# Design review: a two-helix minibinder against the nitrogenase vanadium-iron protein delta chain

## The target and its site

The target was the delta chain of the bacterial nitrogenase vanadium-iron protein, part of an enzyme that converts nitrogen gas to ammonia. The sequence used may be one domain of it.

Target sequence: MSQSHLDDLFAYVEERCLWQFFSRTWDREENIEGVLNQVGRLLTGQEPLRGTPQERLFYADALAMANDVRERFPWASQVNKEEIEFLLDGLKSRLVDVTITRSTNRELNHHLY

The site lies mainly on two target helices. One, running from A11 to S23, offers the greasy and aromatic side chains L18, W19, F21 and F22, along with the acids E14 and E15. The other, from L91 to R106, mixes L91, L95 and V98 with the arginines R94, R102 and R106 and the acid D97. R24 and D27 sit in a loop just past the first helix.

The starting binder was a 68-residue minibinder that met this surface with two helices of its own.

Starting design: MLEQLRRKRRETERAFERMLRVAARFIEENGDGVTPAQREKIEIVYAYYQRLLRRLDRMIAEEERRQQ

Modelled complex:
Amino acid sequence: MSQSHLDDLFAYVEERCLWQFFSRTWDREENIEGVLNQVGRLLTGQEPLRGTPQERLFYADALAMANDVRERFPWASQVNKEEIEFLLDGLKSRLVDVTITRSTNRELNHHLY
Amino acid sequence: MLEQLRRKRRETERAFERMLRVAARFIEENGDGVTPAQREKIEIVYAYYQRLLRRLDRMIAEEERRQQ
């Protein structure tokens, strides 16, 4: 599996996460972490977490994303589980930083209008 | 150190370009259905990447001075 294939996979996952963030599904740090943790479990063949209502909500979003990923990247099931987890951890950290910035940066709305 | 900063800058710029494409598709698909809250989220992500790129530009400029 080449590095450019992995880069394509994670660019796609990032784009899907941004879409969900814009759609108001993921509007807090814990929602982003929860969905990405479930995506990681689904992509690595682990059992999803469904013990709480919030975990069940994260599972629904994660399942849709994991199915989308497997359809576009059928080879993703062959990727080393630890490598998927490493890359998803990086993506999770970046998207969490964006949500923290969102809560503290009211003044920046001025410049985008 | 300089090469690492420049590589990080290029990676960040590519991530910003991907975000802009996603935002453009989101606005196109939702049209008048894009709410003010959704616009705010797009604006905040835009501002986040601009700040990150400006910080990297400052760090690169500083490192260039140190190596001269």

Helix 1 of the binder lay mostly along the first target helix, with M19, V22, A23 and F26 around F22. Helix 2 ran from the loop to the second target helix. All structures, contacts and outcomes here are computed by a structure prediction model, and no experiment has confirmed any of them.

## Binder helix 1 beside W19 and F22

The first candidate carried R21Q/F26M. Binder R21 had only grazed the target's E15, while F26 lay against W19, F22 and S23. Swap in R21Q/F26M and the binder ended up a weaker binder, by prediction, so the starting design remained the best design so far. M26 still touched W19 and F22 but lost S23, and Q21 had no steady contact. The likely reason is that methionine replaced an aromatic ring in an aromatic neighborhood, though R21Q may have contributed.

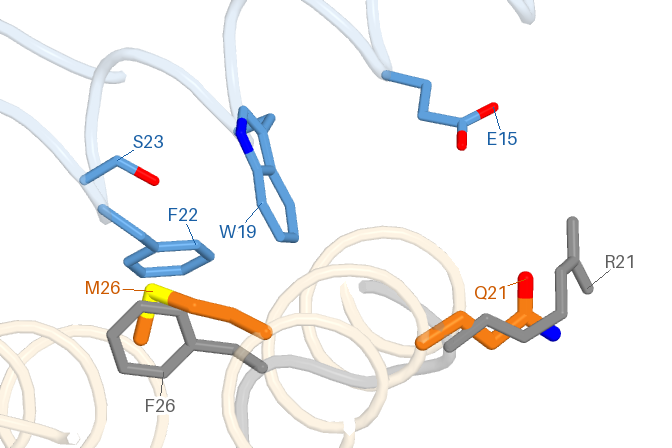
Close-up of F26M/R21Q, with the old side chains gray, the new ones orange and the target's E15, W19, F22 and S23 blue. Each close-up shows one of several predicted models, with close polar atoms joined by dashes; the text goes by what most predictions agree on, which may be fewer bonds.

## Binder helix 2 at the F21 to D27 corner

The next candidate combined A15W/K41N. A15 had grazed the target's E14, and K41 had hydrogen-bonded to the backbone of F21 while lying against F21, F22, R24 and R102. The A15W/K41N variant was scored, and the predicted verdict was beneficial; it became the best design so far. W15 now lay against R94. N41 kept the bond to the F21 backbone and added hydrogen bonds to D27 and R102. Replacing a positive lysine with a neutral, polar side chain probably suited a spot near two arginines, but the two mutations were not separated.

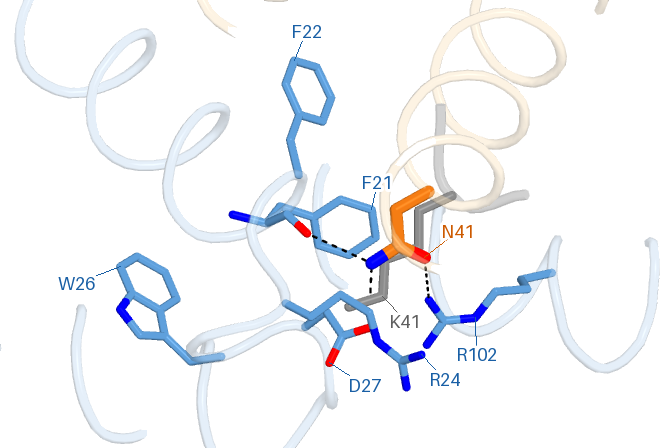
Close-up of K41N near the target's F21, F22, R24, W26, D27 and R102.

E29I/N41Y followed. E29 had touched the target's W19, and N41 had the hydrogen bonds to the F21 backbone, D27 and R102. E29I/N41Y weakened predicted binding to the target by a large margin, and the best design so far stayed in place. I29 still touched W19. Y41 lay against F21, R24 and D27 and bonded to R24, but the three earlier hydrogen bonds were gone, which may explain much of the loss.

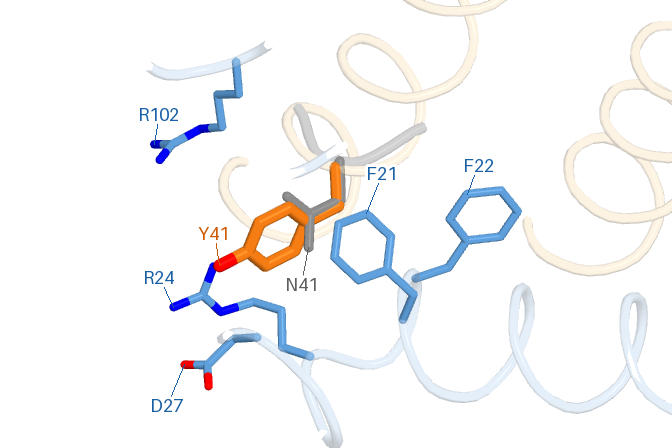
Close-up of N41Y near the target's F21, F22, R24, D27 and R102.

Another candidate paired E29D/N41F, replacing the same W19 contact and the same set of N41 hydrogen bonds. Set against the best design so far, its predicted binding to the target was found to be inferior, and it was not carried forward. D29 kept its contact with W19. F41 rested on F21, F22 and R102, and phenylalanine's side chain cannot hydrogen-bond, a plausible cost at this polar position.

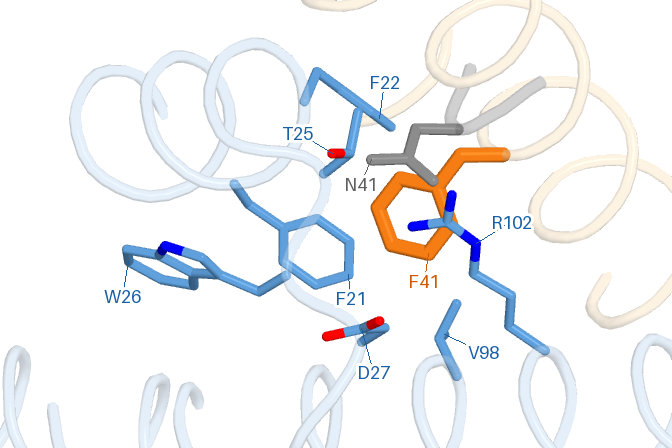
Close-up of N41F near the target's F21, F22, T25, W26, D27, V98 and R102.

R25F/Q38Y came next. R25 had only skimmed the target's E15 and W19, whereas Q38 had hydrogen-bonded to the backbone of S23 and lain against S23 and R24. Due to R25F/Q38Y, the interaction was predicted to be severely undermined, and the best design so far was kept. Y38 still touched S23 and R24 but lost the hydrogen bond, and F25 only brushed W19. The lost bond probably mattered, though it seems a small change for so large a drop.

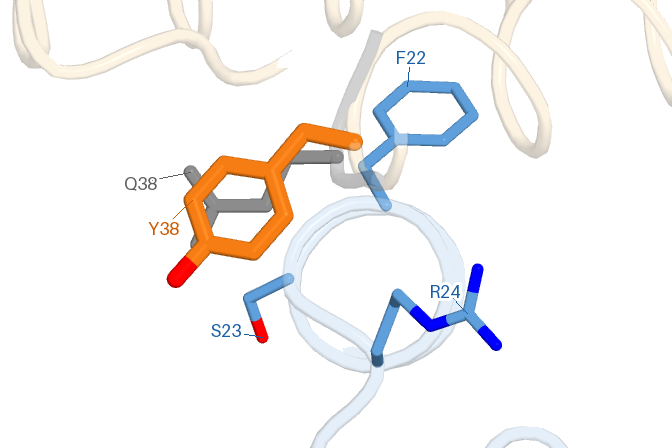
Close-up of Q38Y near the target's F22, S23 and R24.

## Positions 19 and 37, around F22 and R24

The M19G/A37E candidate changed one residue on each binder helix. M19 had lain against the target's L18 and F22, and A37 against R24. Computationally, the binder carrying M19G/A37E bound favorably compared with the best design so far, and it took over that place. G19 only skimmed L18 and F22, while E37 stayed against R24. Binder Y49 also gained a hydrogen bond to R94. A negative side chain beside R24 is a reasonable source of the predicted gain; the contacts do not show what, if anything, M19G contributed.

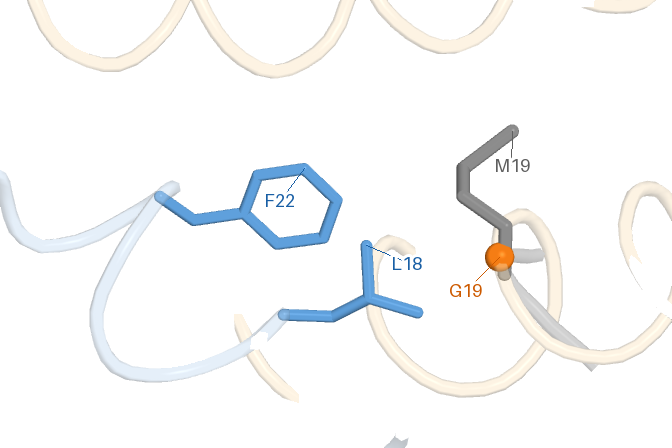
Close-up of M19G near the target's L18 and F22.

E37R/N41K then altered two neighbors of the loop. E37 had touched the target's R24, and N41 had held the F21 backbone, D27 and R102 by hydrogen bonds. Swap in E37R/N41K and the binder ended up a much weaker binder in the model's prediction, leaving the best design so far unchanged. R37 formed a salt bridge with D27, and K41 bonded to the backbones of F21 and R24, but Q38 lost its contacts with F22 and S23. Two added positive charges near R24 and R102 are the likely problem.

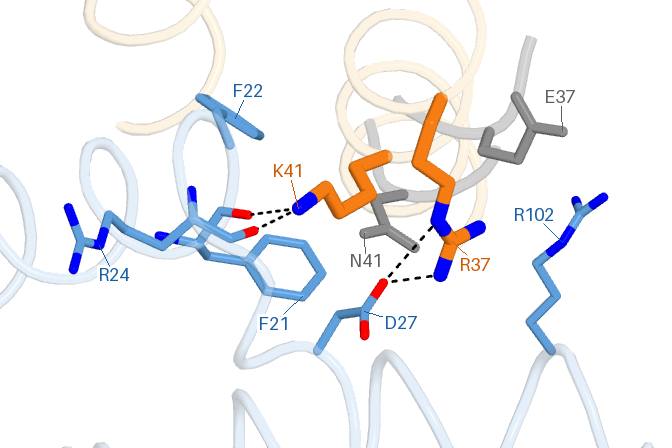
Close-up of N41K/E37R near the target's F21, F22, R24, D27 and R102.

## Binder helix 2 along the second target helix

I44M was tried alone. I44 had lain against the target's F21, T101, R102 and N105. The I44M variant was scored, and the predicted verdict was detrimental; the best design so far stood. M44 reached V98 and R102 but gave up F21, T101 and N105. Nearby, E40 lost its salt bridge with R106, and N41 its hydrogen bond to R102. Methionine's longer, more flexible chain probably fitted less well than isoleucine.

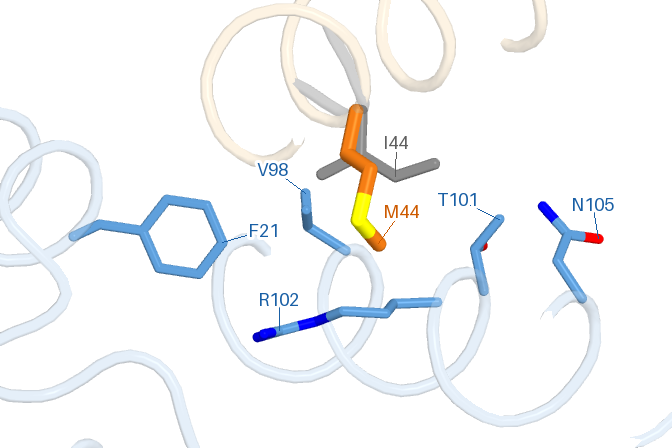
Close-up of I44M near the target's F21, V98, T101, R102 and N105.

In the E29P/Y49M candidate, the old E29 had touched the target's W19, and the old Y49 had hydrogen-bonded to R94 and lain against it. E29P/Y49M weakened predicted binding to the target greatly, and it was set aside. The model could not place this variant on the target with confidence, so there are no new contacts to interpret. Proline often disturbs a helix, which may have played a part.

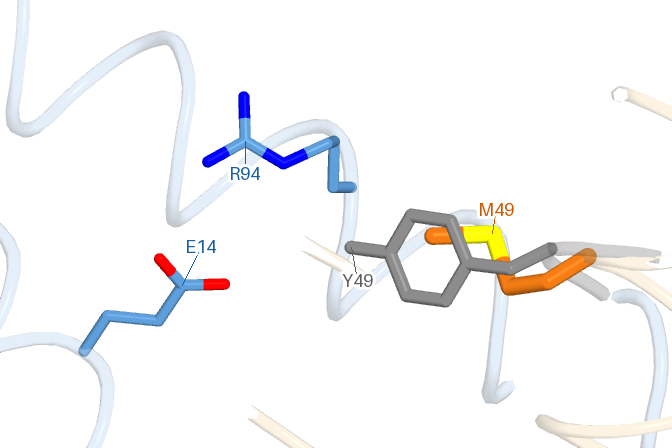
Close-up of Y49M, the variant laid onto the earlier design's pose, near the target's E14 and R94.

E40Q/N41R changed adjacent residues. E40 had lain against the target's R102 and formed a salt bridge with R106; N41 had its hydrogen bonds to the F21 backbone, D27 and R102. Set against the best design so far, the variant's predicted binding to the target was found to be far inferior, and the earlier design was retained. Q40 touched only L112. R41 bonded to the backbones of F21 and W26 but sat close to R24 and R102, where like charges repel. That repulsion and the lost salt bridge both plausibly hurt.

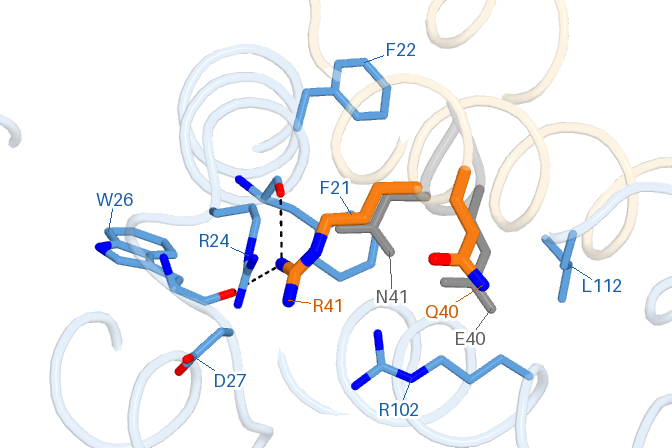
Close-up of N41R/E40Q near the target's F21, F22, R24, W26, D27, R102 and L112.

## Contacts from F22 out to R106

F26K/V45L touched both binder helices. F26 had lain against the target's W19, F22 and S23, and V45 against L18, F21 and F22. Due to F26K/V45L, the interaction was predicted to be badly undermined, and the best design so far did not change. Again the model gave no reliable placement. A charged lysine is a poor match for the greasy surroundings of F26, so it is the likelier culprit, but V45L was not tested separately.

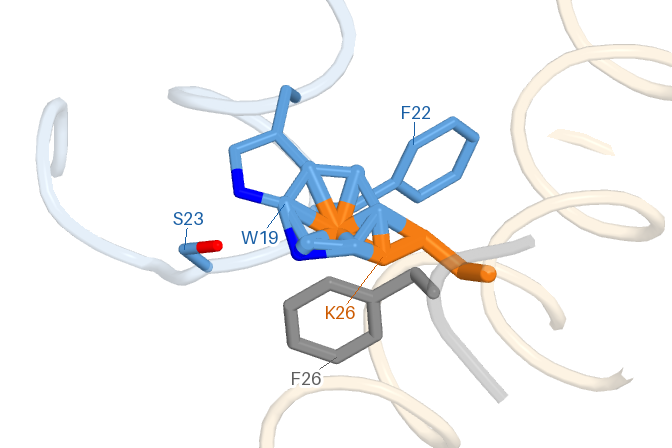
Close-up of F26K near the target's W19, F22 and S23.

E37F/Y48I replaced E37, which had touched the target's R24, and Y48, which had hydrogen-bonded to D97 and lain against D97 and V98. Computationally, the binder carrying E37F/Y48I bound very unfavorably compared with the best design so far, which was kept. No trustworthy pose emerged here either. Both mutations removed polar groups that had faced charged target residues, a possible reason for the loss.

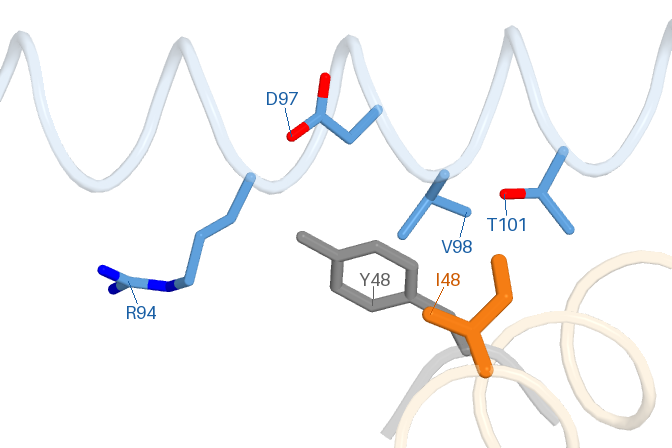
Close-up of Y48I, the variant laid onto the earlier design's pose, near the target's R94, D97, V98 and T101.

E40A/R51L addressed the far side of helix 2. E40 had lain against the target's R102 and paired with R106, and R51 had hydrogen-bonded to T101. Swap in E40A/R51L and the binder ended up a weaker binder, as computed, so the mutations were dropped. A40 made no steady contact, and L51 only skimmed L108. The lost salt bridge is a likely cause, with the lost T101 bond perhaps adding to it.

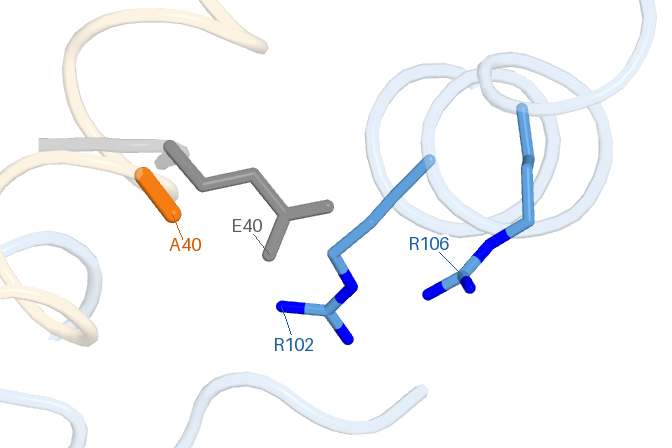
Close-up of E40A near the target's R102 and R106.

## The center and its flanks

V45F was a single mutation. V45 had lain against the target's L18, F21 and F22. The V45F variant was scored, and the predicted verdict was beneficial; it became the best design so far. F45 touched L18, F22 and V98, bridging the two target helices. W15 also gained contacts with L18 and L95. The larger aromatic side chain probably covered more of this greasy surface, even though the contact with F21 was lost.

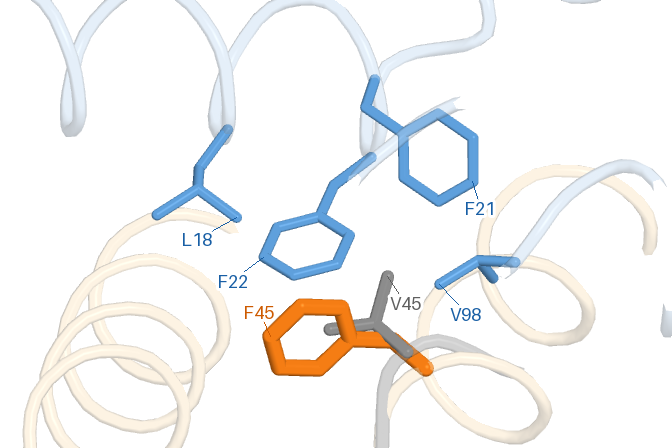
Close-up of V45F near the target's L18, F21, F22 and V98.

W15Q/I42F came after it. W15 had lain against the target's E14, L18, L91, R94 and L95, and I42 against F22. W15Q/I42F weakened predicted binding to the target heavily, and the best design so far was retained. Q15 kept only R94, now with a hydrogen bond, while F42 still touched F22. Losing the tryptophan's broad greasy contact is the likely main cost, although I42F was not isolated.

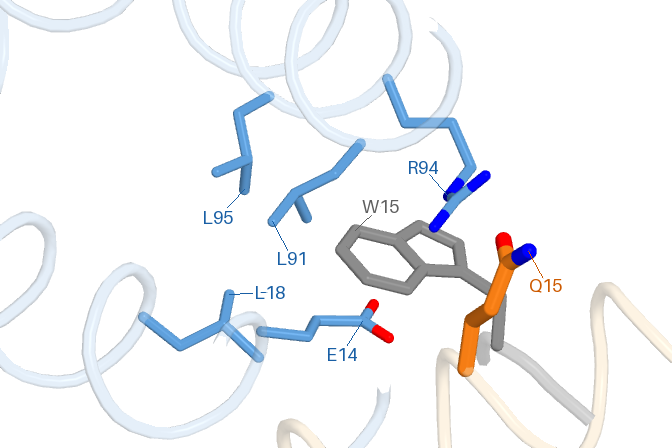
Close-up of W15Q near the target's E14, L18, L91, R94 and L95.

N30D/E40P was the next candidate. N30 had just grazed the target's W19, and E40 had formed salt bridges with R24 and R106 while lying against R102. Set against the best design so far, the variant's predicted binding to the target was found to be far inferior, and it went no further. Neither D30 nor P40 kept a steady contact, and E37 lost its touch on R24. Removing a negative charge that faced several arginines probably explains much of this.

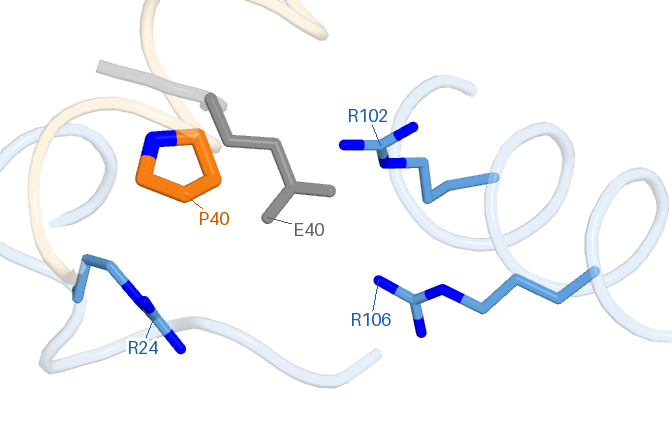
Close-up of E40P near the target's R24, R102 and R106.

Y48E/Y49A altered two neighboring tyrosines. Y48 had lain against the target's D97, V98 and T101; Y49 had hydrogen-bonded to the backbone of R94 and lain against V98. Due to Y48E/Y49A, the interaction was predicted to be strongly undermined, leaving the best design so far as it was. E48 bonded to T101 but no longer touched D97, and A49 made no steady contact. W15 also lost L91 and L95. A negative side chain near D97 and the loss of a tyrosine are both plausible causes.

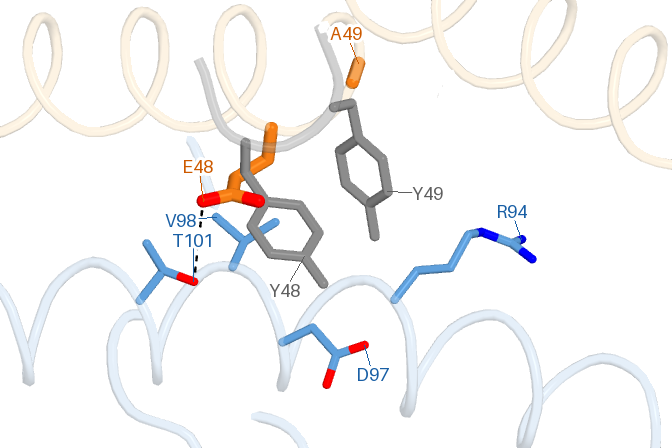
Close-up of Y48E/Y49A near the target's R94, D97, V98 and T101.

## The resulting design

The overall best was the design carrying A15W/M19G/A37E/K41N/V45F, predicted to bind far better than the starting design.

Final design: MLEQLRRKRRETERWFERGLRVAARFIEENGDGVTPEQRENIEIFYAYYQRLLRRLDRMIAEEERRQQ

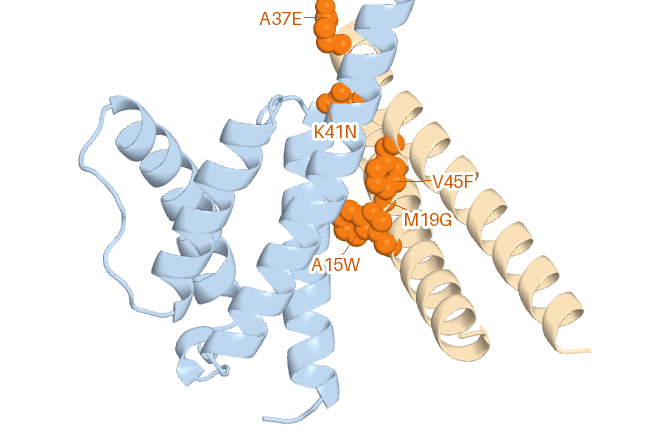
The whole final complex, with the target pale blue, the binder pale orange and the side chains that differ from the start shown as orange spheres.

## What this target wants from a binder

The predictions favor a greasy, aromatic center. F26 belongs against W19 and F22: methionine and lysine there both accompanied losses, each alongside another mutation. F45, tested alone, did better than valine between L18, F22 and V98. W15 suits the patch formed by L18, L91, R94 and L95, though both its arrival and its removal came with a second change. Isoleucine at 44 was favored over methionine in a direct test.

Around this center, the predictions favor polar side chains matched to the target's charges. At 41, asparagine is the best choice so far; lysine, arginine, tyrosine and phenylalanine all did worse, though never in isolation. At 40, glutamate appears valuable opposite R102 and R106, since glutamine, alanine and proline all came with losses. Glutamate at 37 suits R24, and Q38 seems worth keeping for its bond to the S23 backbone. Y48 and Y49 are best left alone beside D97, V98 and R94, as every candidate that changed either one lost ground.

The things to avoid are extra positive charge near R24 and R102, negative charge near D97, and proline within the binder's contacting helices. The least settled points are M19G, whose own effect is unknown, and E29, where every replacement was tested with another mutation. Testing these singly would teach the most.